Nanobody substitutions against a Cytobacillus transcriptional regulator

The target is a transcriptional regulator from Cytobacillus.

Target sequence: MTAIKHDVFQAIADPTRRHVLQLLSKEELSIAAISAYFPISRTAVVKHLHILSDANLVKSHRKGRENIYHINPEPLTEVSQWLHYYEQFWNNKLTKLKFIVENDKEE

Starting nanobody, numbered sequentially along the chain: QVQLVESGGGLAKPGGSLRLSCVATGTDFYPDFMGWYRQAPGKDRELVAEIITERKINYADSVKGRFTISRDDAKNAVYLQMSDLKSEDTAVYYCNIFTDTYEDGKIYFYDYWGQGTRVTVSS

Predicted complex (target, then binder):
């Protein structure tokens, strides 16, 4: 596996990068348009996009003379699977609570 | 193959004005960031002004209110209108464009620089 799939958690740990992903989930944007949303330097925007691209969370394509970024949700499958494992823990607690309540009424 | 051609430099008196121009050739992509940097003798190159969109412009504190940057996307050109020039503005001014490409699943970032145009402000 040559993709940087193990970096997806690092990539989404930063609030700015999560905001970038939210913007790109709603529309495709050039780097200039992305930069306009944030009060940060060009260097910081480039660093964020580099990290997101290394994690395969963003891709881009040529539209006329512009390079347009869009979200790639595939690596988020790993995050979803990680959360799903812990959801079982949470669901087991809810199931145990339901069982206790129902047994109290029947006893 | 990308080339930046600066023009408009020269000699000015204090309080005078100059307009720098830079045209990018050899590219069919849109420059995302365009700007001007300057380097005085014995000093590091510093940002003067950077324009991303008409609404997102950054100026060095030393030039705010005196310099105005603009861009013409149809010509791939960036301009710096310099007013109220001071002796400390004497430097070589370099045009910069910044862009990105997407190849083989990766994003690549490029900086391109002009050769520089000299601005001299002296009484």
């Amino acid at each position: 596996m040559t993709a940087i799939k193990h970096d997806v958690f690092q990539a989404i740990a930063d609030p700015t990068r999560r905001h970038v992903l939210q913007l790109l989930s709603k529309e495709e944007l050039s780097i200039a348009a992305i930069s306009a949303y944030f009060p940060i330097s060009r260097t910081a925007v480039v660093k964020h996009l580099h990290i997101l691209s290394d994690a395969n969370l963003v891709k881009s394509h040529r539209k006329g003379r512009e390079n347009i970024y869009h979200i790639n949700p595939e690596p988020l499958t790993e995050v979803s699977q990680w959360l799903h494992y812990y959801e079982q823990f949470w669901n087991n607690k809810l199931t145990k609570l339901k069982f206790i309540v129902e047994n109290d009424k029947e006893e | 193959q990308v080339q930046l051609v600066e023009s408009g430099g020269g000699l000015a008196k204090p309080g005078g004005s100059l307009r720098l121009s830079c045209v990018a050739t050899g590219t069919d992509f849109y420059p995302d960031f365009m700007g001007w940097y300057r380097q005085a003798p014995g000093k590091d190159r510093e940002l003067v002004a950077e324009i991303i969109t008409e609404r997102k412009i950054n100026y060095a504190d030393s030039v705010k209110g005196r310099f105005t940057i603009s861009r013409d996307d149809a010509k791939n050109a960036v301009y710096l209108q310099m007013s109220d020039l001071k002796s400390e503005d004497t430097a070589v001014y370099y045009c910069n464009i910044f862009t990105d490409t997407y190849e083989d699943g990766k994003i690549y970032f490029y900086d391109y620089w002009g050769q520089g145009t000299r601005v001299t402000v002296s009484s």

All structures and effects on binding described here are computed by a model, and none is measured in a laboratory.

Round 1. The substitution I107->V, in the binder's CDR3, is predicted to be probably indistinguishable from the running best, here the starting design. Isoleucine rests against target S53 and Y69. Valine, one carbon shorter, keeps both contacts and adds a backbone hydrogen bond to S53, with no apparent net gain. I107 stays.

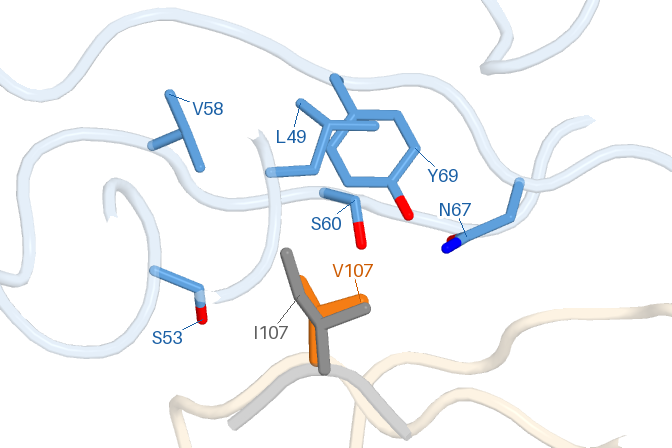
I107->V near target S53 and Y69, with the old side chain gray, the new one orange and target residues blue. Here and below, any dashes link polar atoms that lie close in one sampled model; the discussion ignores those that don't recur across predictions.

Round 2. With D100->F in CDR3, the modelled complex seems more loosely bound. The aspartate lies against target strand residues N67 and Y69 and hydrogen-bonds to both. A phenyl ring cannot make those side-chain bonds, which may explain the loss, though the variant has no reliable pose to inspect. D100 stays.

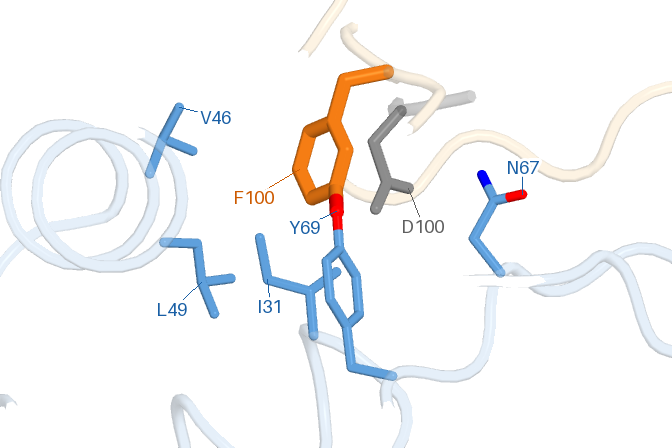
D100->F with target I31, V46, L49, N67 and Y69.

Round 3. When I52->V in CDR2 and D111->M in CDR3 are applied together, predicted binding goes down. Binder I52 touches target A32 and S35, while D111 forms a salt bridge with target R42 that neutral methionine cannot replace. The model places the variant only uncertainly, and this round cannot separate the two effects. Neither substitution is kept.

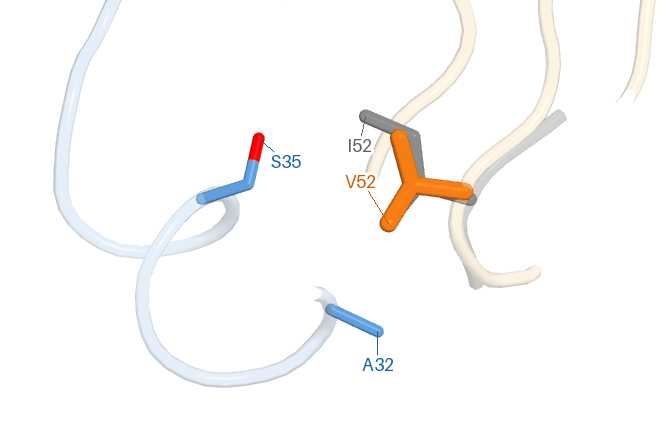
I52->V beside target A32 and S35.

Round 4. Against the target, the F98->Y form is predicted to perform worse than the running best. This CDR3 phenylalanine sits against R42 and V46 on a target helix. Tyrosine adds only a hydroxyl, but no dependable pose emerges to show why that matters. F98 stays.

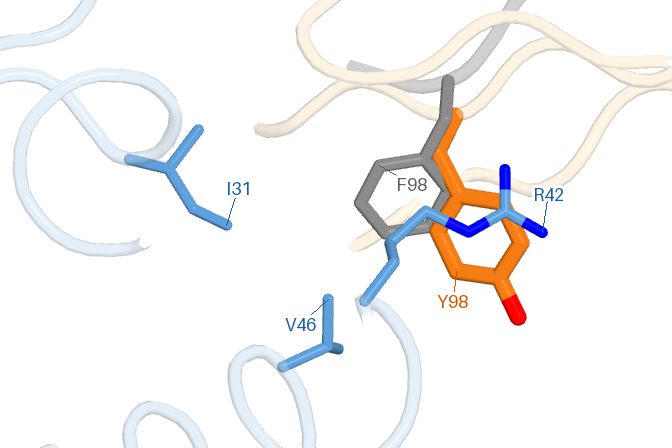
F98->Y with target I31, R42 and V46.

Round 5. I107->Y counts as a loss for predicted binding. An aromatic ring may be too bulky for the space that isoleucine fills beside target S53 and Y69, although the variant's position is too uncertain to confirm a clash. I107 is retained.

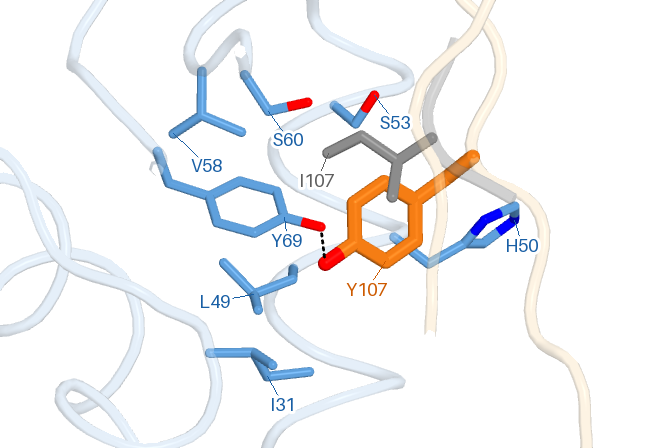
I107->Y among target L49, H50, S53 and Y69.

Round 6. The CDR1 substitution D32->V is predicted to be probably tighter than the running best. Aspartate touches only target I31, whereas valine touches both I31 and A32. Replacing a charge with a small hydrocarbon plausibly suits this nonpolar patch. The gain comes even though binder D28 loses its salt bridge and backbone hydrogen bond to target R62, and binder Y30 its backbone bond to target R65. V32 is carried forward.

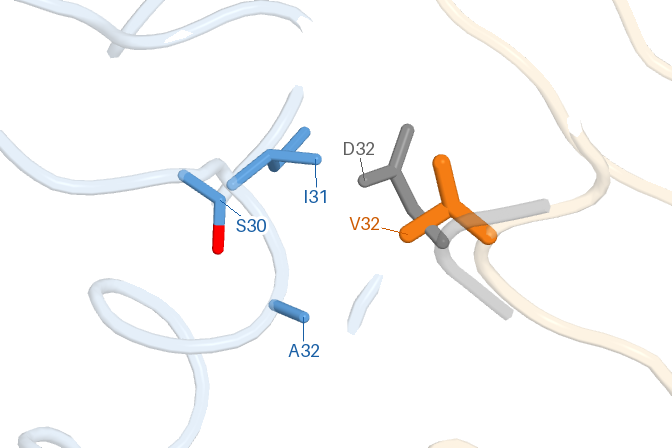
D32->V beside target S30, I31 and A32.

Round 7. With E50->P in CDR2, the modelled complex seems much more loosely bound. The glutamate forms a salt bridge with target R42. Proline removes the charge and also constrains the backbone, so either change could contribute, and the model finds no convincing placement. E50 stays.

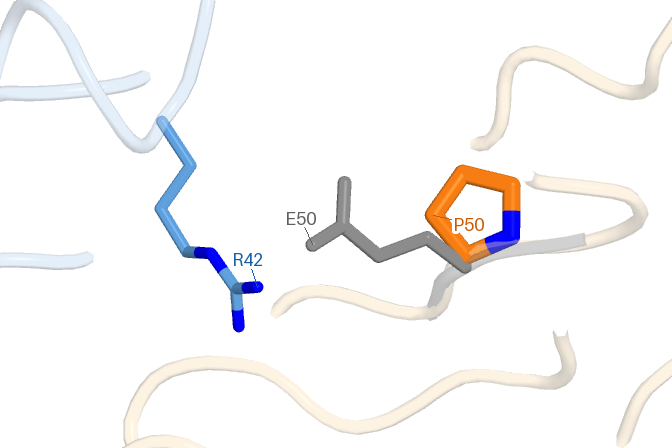
E50->P near target R42, with the variant laid onto the earlier design's pose.

Round 8. When D111->L is applied to the binder, predicted binding falls. Leucine is close to aspartate in shape but cannot pair with the charge of target R42, and the variant lacks a trustworthy pose. Together with the methionine in round 3, this suggests that the position prefers an acid to a nonpolar group. D111 stays.

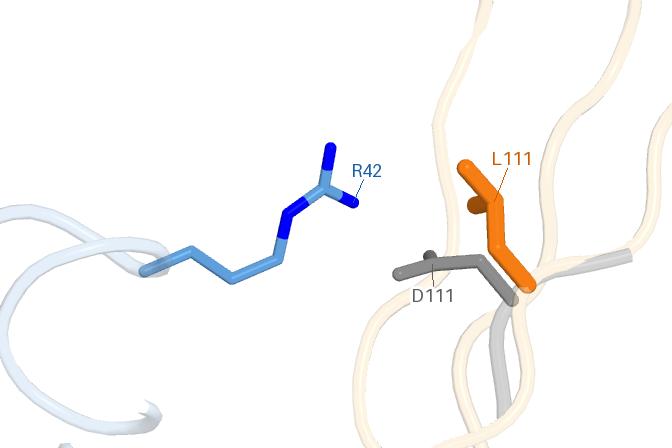
D111->L near target R42.

Round 9. The I52->V form, now tested singly on the design carrying V32, is predicted to outperform the running best. Both side chains touch target A32, so the visible differences lie elsewhere. Binder K56 gains hydrogen bonds to the backbone of target S35 and F38, and binder D28 recovers its salt bridge with target R62. Binder F98 and D100 lose contact with target I31 and N67, respectively. The shorter side chain may let CDR2 settle more snugly. This casts suspicion on D111->M in round 3, although the background differs. V52 is carried forward.

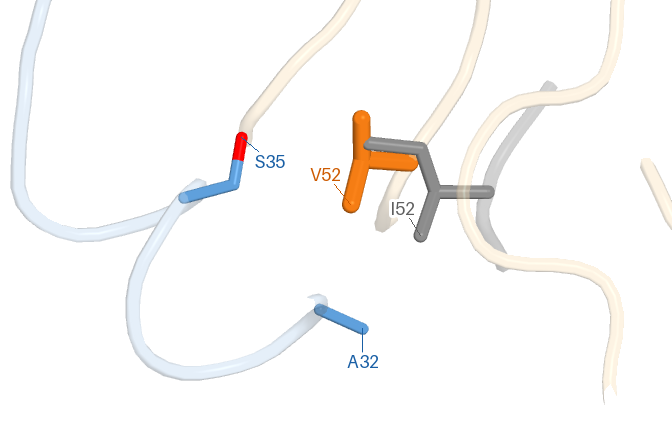
I52->V next to target A32 and S35.

Round 10. I107->V, on this updated design, counts against predicted binding. Isoleucine now reaches target L49, S53 and Y69, while valine reaches only Y69. Binder D100 trades contact with target I31 for N67, and the salt bridge from binder D28 to target R62 disappears. In this pose, the extra carbon seems to help span the site. I107 stays.

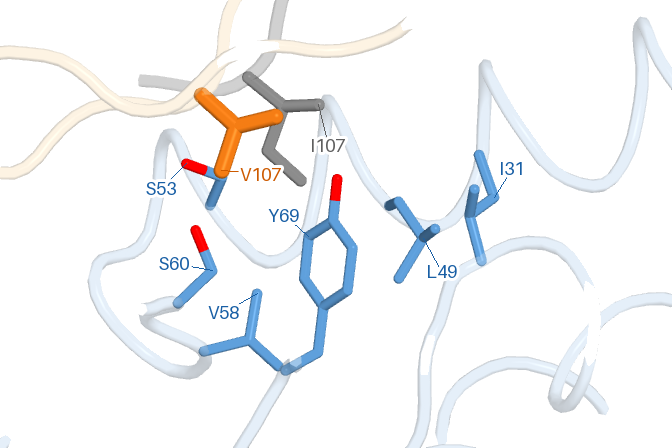
I107->V with target L49, S53, V58 and Y69.

Round 11. E50->A is predicted to be probably far looser than the running best. Alanine removes the salt bridge to target R42, and the variant cannot be placed with confidence. Since alanine imposes none of proline's backbone restriction, the missing glutamate side chain is the likelier common cause of both losses. E50 is retained.

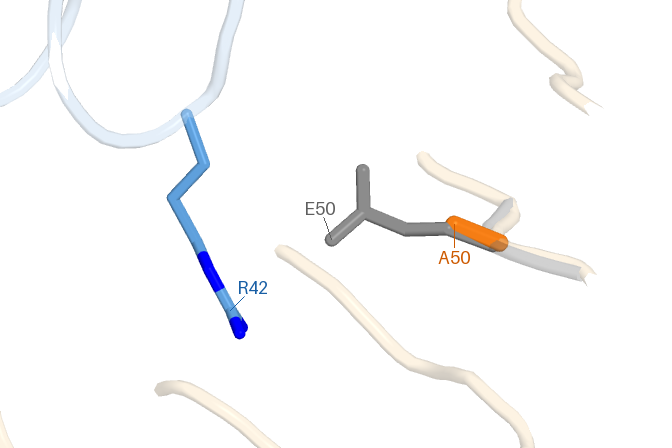
E50->A near target R42, with the variant laid onto the earlier design's pose.

Round 12. With E50->Q, the predicted complex seems far more weakly held. Glutamine keeps the length of glutamate and can still form hydrogen bonds, yet it only grazes target R42. Binder framework residue Y37 also loses its hydrogen bond to that arginine. So close an analogue points to the negative charge itself as the requirement. E50 stays.

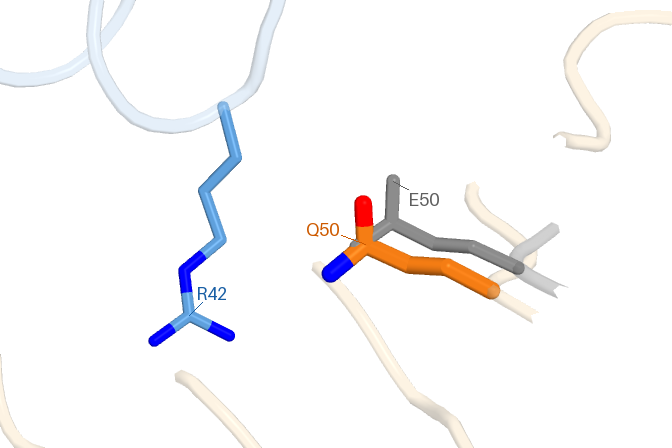
E50->Q near target R42.

Round 13. When F98->Y is applied to the design carrying V32 and V52, predicted binding stays about flat. Tyrosine keeps the contact with target R42 but gives up V46. Binder F33 gains contacts with target S35 and V45, and binder T53 with target A36. Meanwhile binder F109 leaves target L49, and binder D111 loses its salt bridge to R42. These shifts may roughly cancel, and the contrast with round 4 suggests that the effect depends on the rest of the binder. F98 stays.

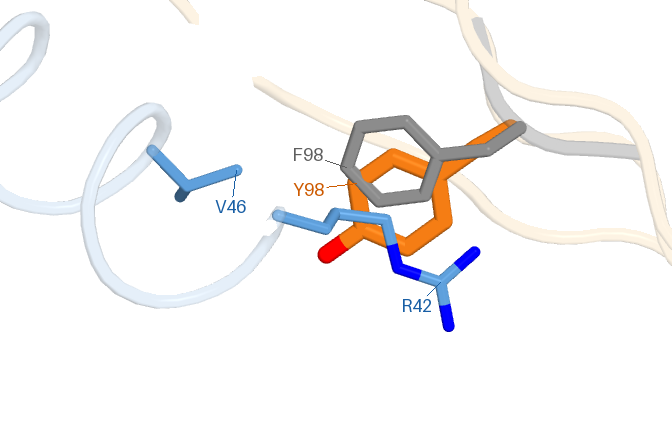
F98->Y beside target R42 and V46.

Round 14. The form combining V52->I in CDR2 with N96->F in CDR3 is predicted to fall short of the running best. Position 52 touches target A32 either way, but F96 scarcely meets target R42, to which the asparagine hydrogen-bonds. Hydrogen bonds from binder F29, Y37 and K56 to target R65, R42 and I40, respectively, are also lost, and a few new packing contacts evidently do not compensate. Restoring I52 already undoes the gain of round 9, so the share due to F96 is unknown. Neither substitution is kept.

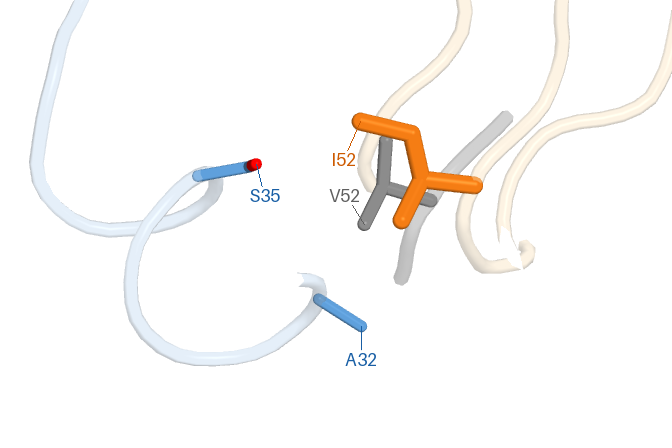
V52->I beside target A32 and S35.

Round 15. Y30->G in CDR1 together with F98->L in CDR3 counts as a gain for predicted binding. Tyrosine lies against target R65 and E66, whereas glycine forms a backbone-to-backbone hydrogen bond with R65. Leucine keeps the contact with target R42 but not V46. Binder F29 now meets target R62 and N67, and binder F33 meets target V45, while the salt bridge from binder D28 to R62 and the hydrogen bond from binder Y37 to R42 are lost. Glycine's flexibility may help CDR1 fit the target loop, but neither substitution can be credited alone. Both are carried forward.

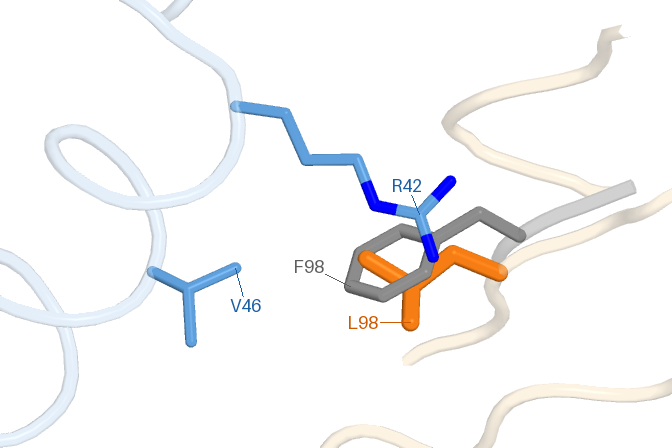
F98->L beside target R42 and V46.

Round 16. I107->V, on the design that now includes G30 and L98, is predicted to be probably level with the running best. Both side chains touch target L49, S53 and Y69, and both residues make a backbone hydrogen bond to S53. Only the contact between binder Y102 and target Y69 is lost. Valine thus appears adequate where it preserves the packing of isoleucine, without improving on it. I107 stays.

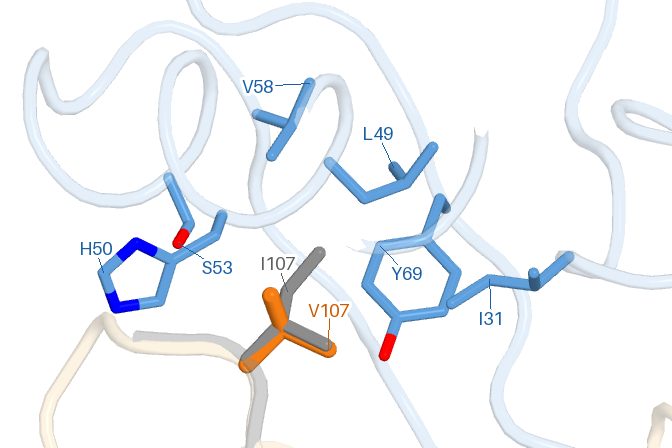
I107->V among target L49, H50, S53 and Y69.

Round 17. With I107->R, the modelled complex seems far more loosely bound. A long, charged side chain replaces a compact hydrocarbon lying against target L49, S53 and Y69. No reliable pose results, but this outcome and that of tyrosine suggest a site with little tolerance for larger, more polar groups. I107 stays.

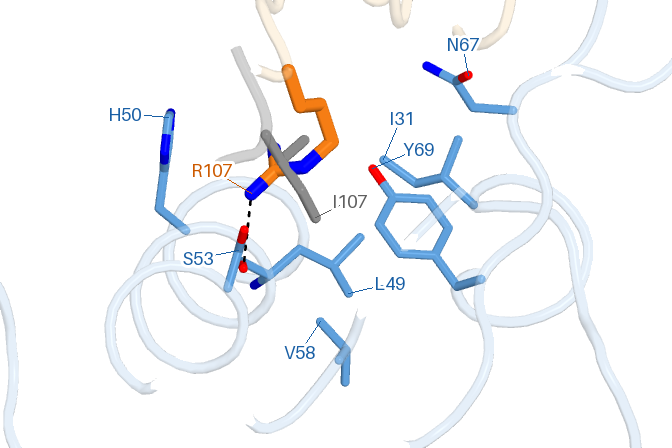
I107->R among target L49, H50, S53 and Y69.

The best design overall is that of round 15, carrying Y30->G, D32->V, I52->V and F98->L. It is predicted to bind far better than the starting nanobody, and its interface is modelled with confidence.

Final sequence: QVQLVESGGGLAKPGGSLRLSCVATGTDFGPVFMGWYRQAPGKDRELVAEIVTERKINYADSVKGRFTISRDDAKNAVYLQMSDLKSEDTAVYYCNILTDTYEDGKIYFYDYWGQGTRVTVSS

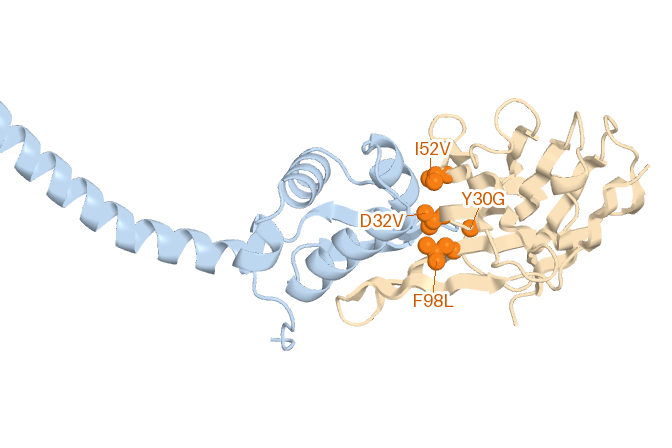
The whole final complex, with the target pale blue, the binder pale orange and the side chains that differ from the start as orange spheres.

The predictions favor, above all, acidic partners for target R42. Binder E50 and D111 form salt bridges with it, supported by a hydrogen bond from N96 and packing from F33 and L98. Even glutamine is a poor replacement at position 50, and leucine is disfavored at 111.

At the nonpolar surfaces, the predictions favor modest aliphatic side chains: valine at binder position 32 against target I31 and A32, valine at 52 against A32, and isoleucine at 107 against L49, S53 and Y69. Glycine at 30 and leucine at 98 are favored as a pair, with the CDR1 backbone bonding to target R65. Binder D100 supplies hydrogen bonds to target N67 and Y69, and binder K56 to the target backbone at S35, F38 and I40. The changes to avoid, on these predictions, are removing the acids that face R42, placing phenylalanine at 100 or tyrosine at 98, which never helps, and enlarging 107 to tyrosine or arginine.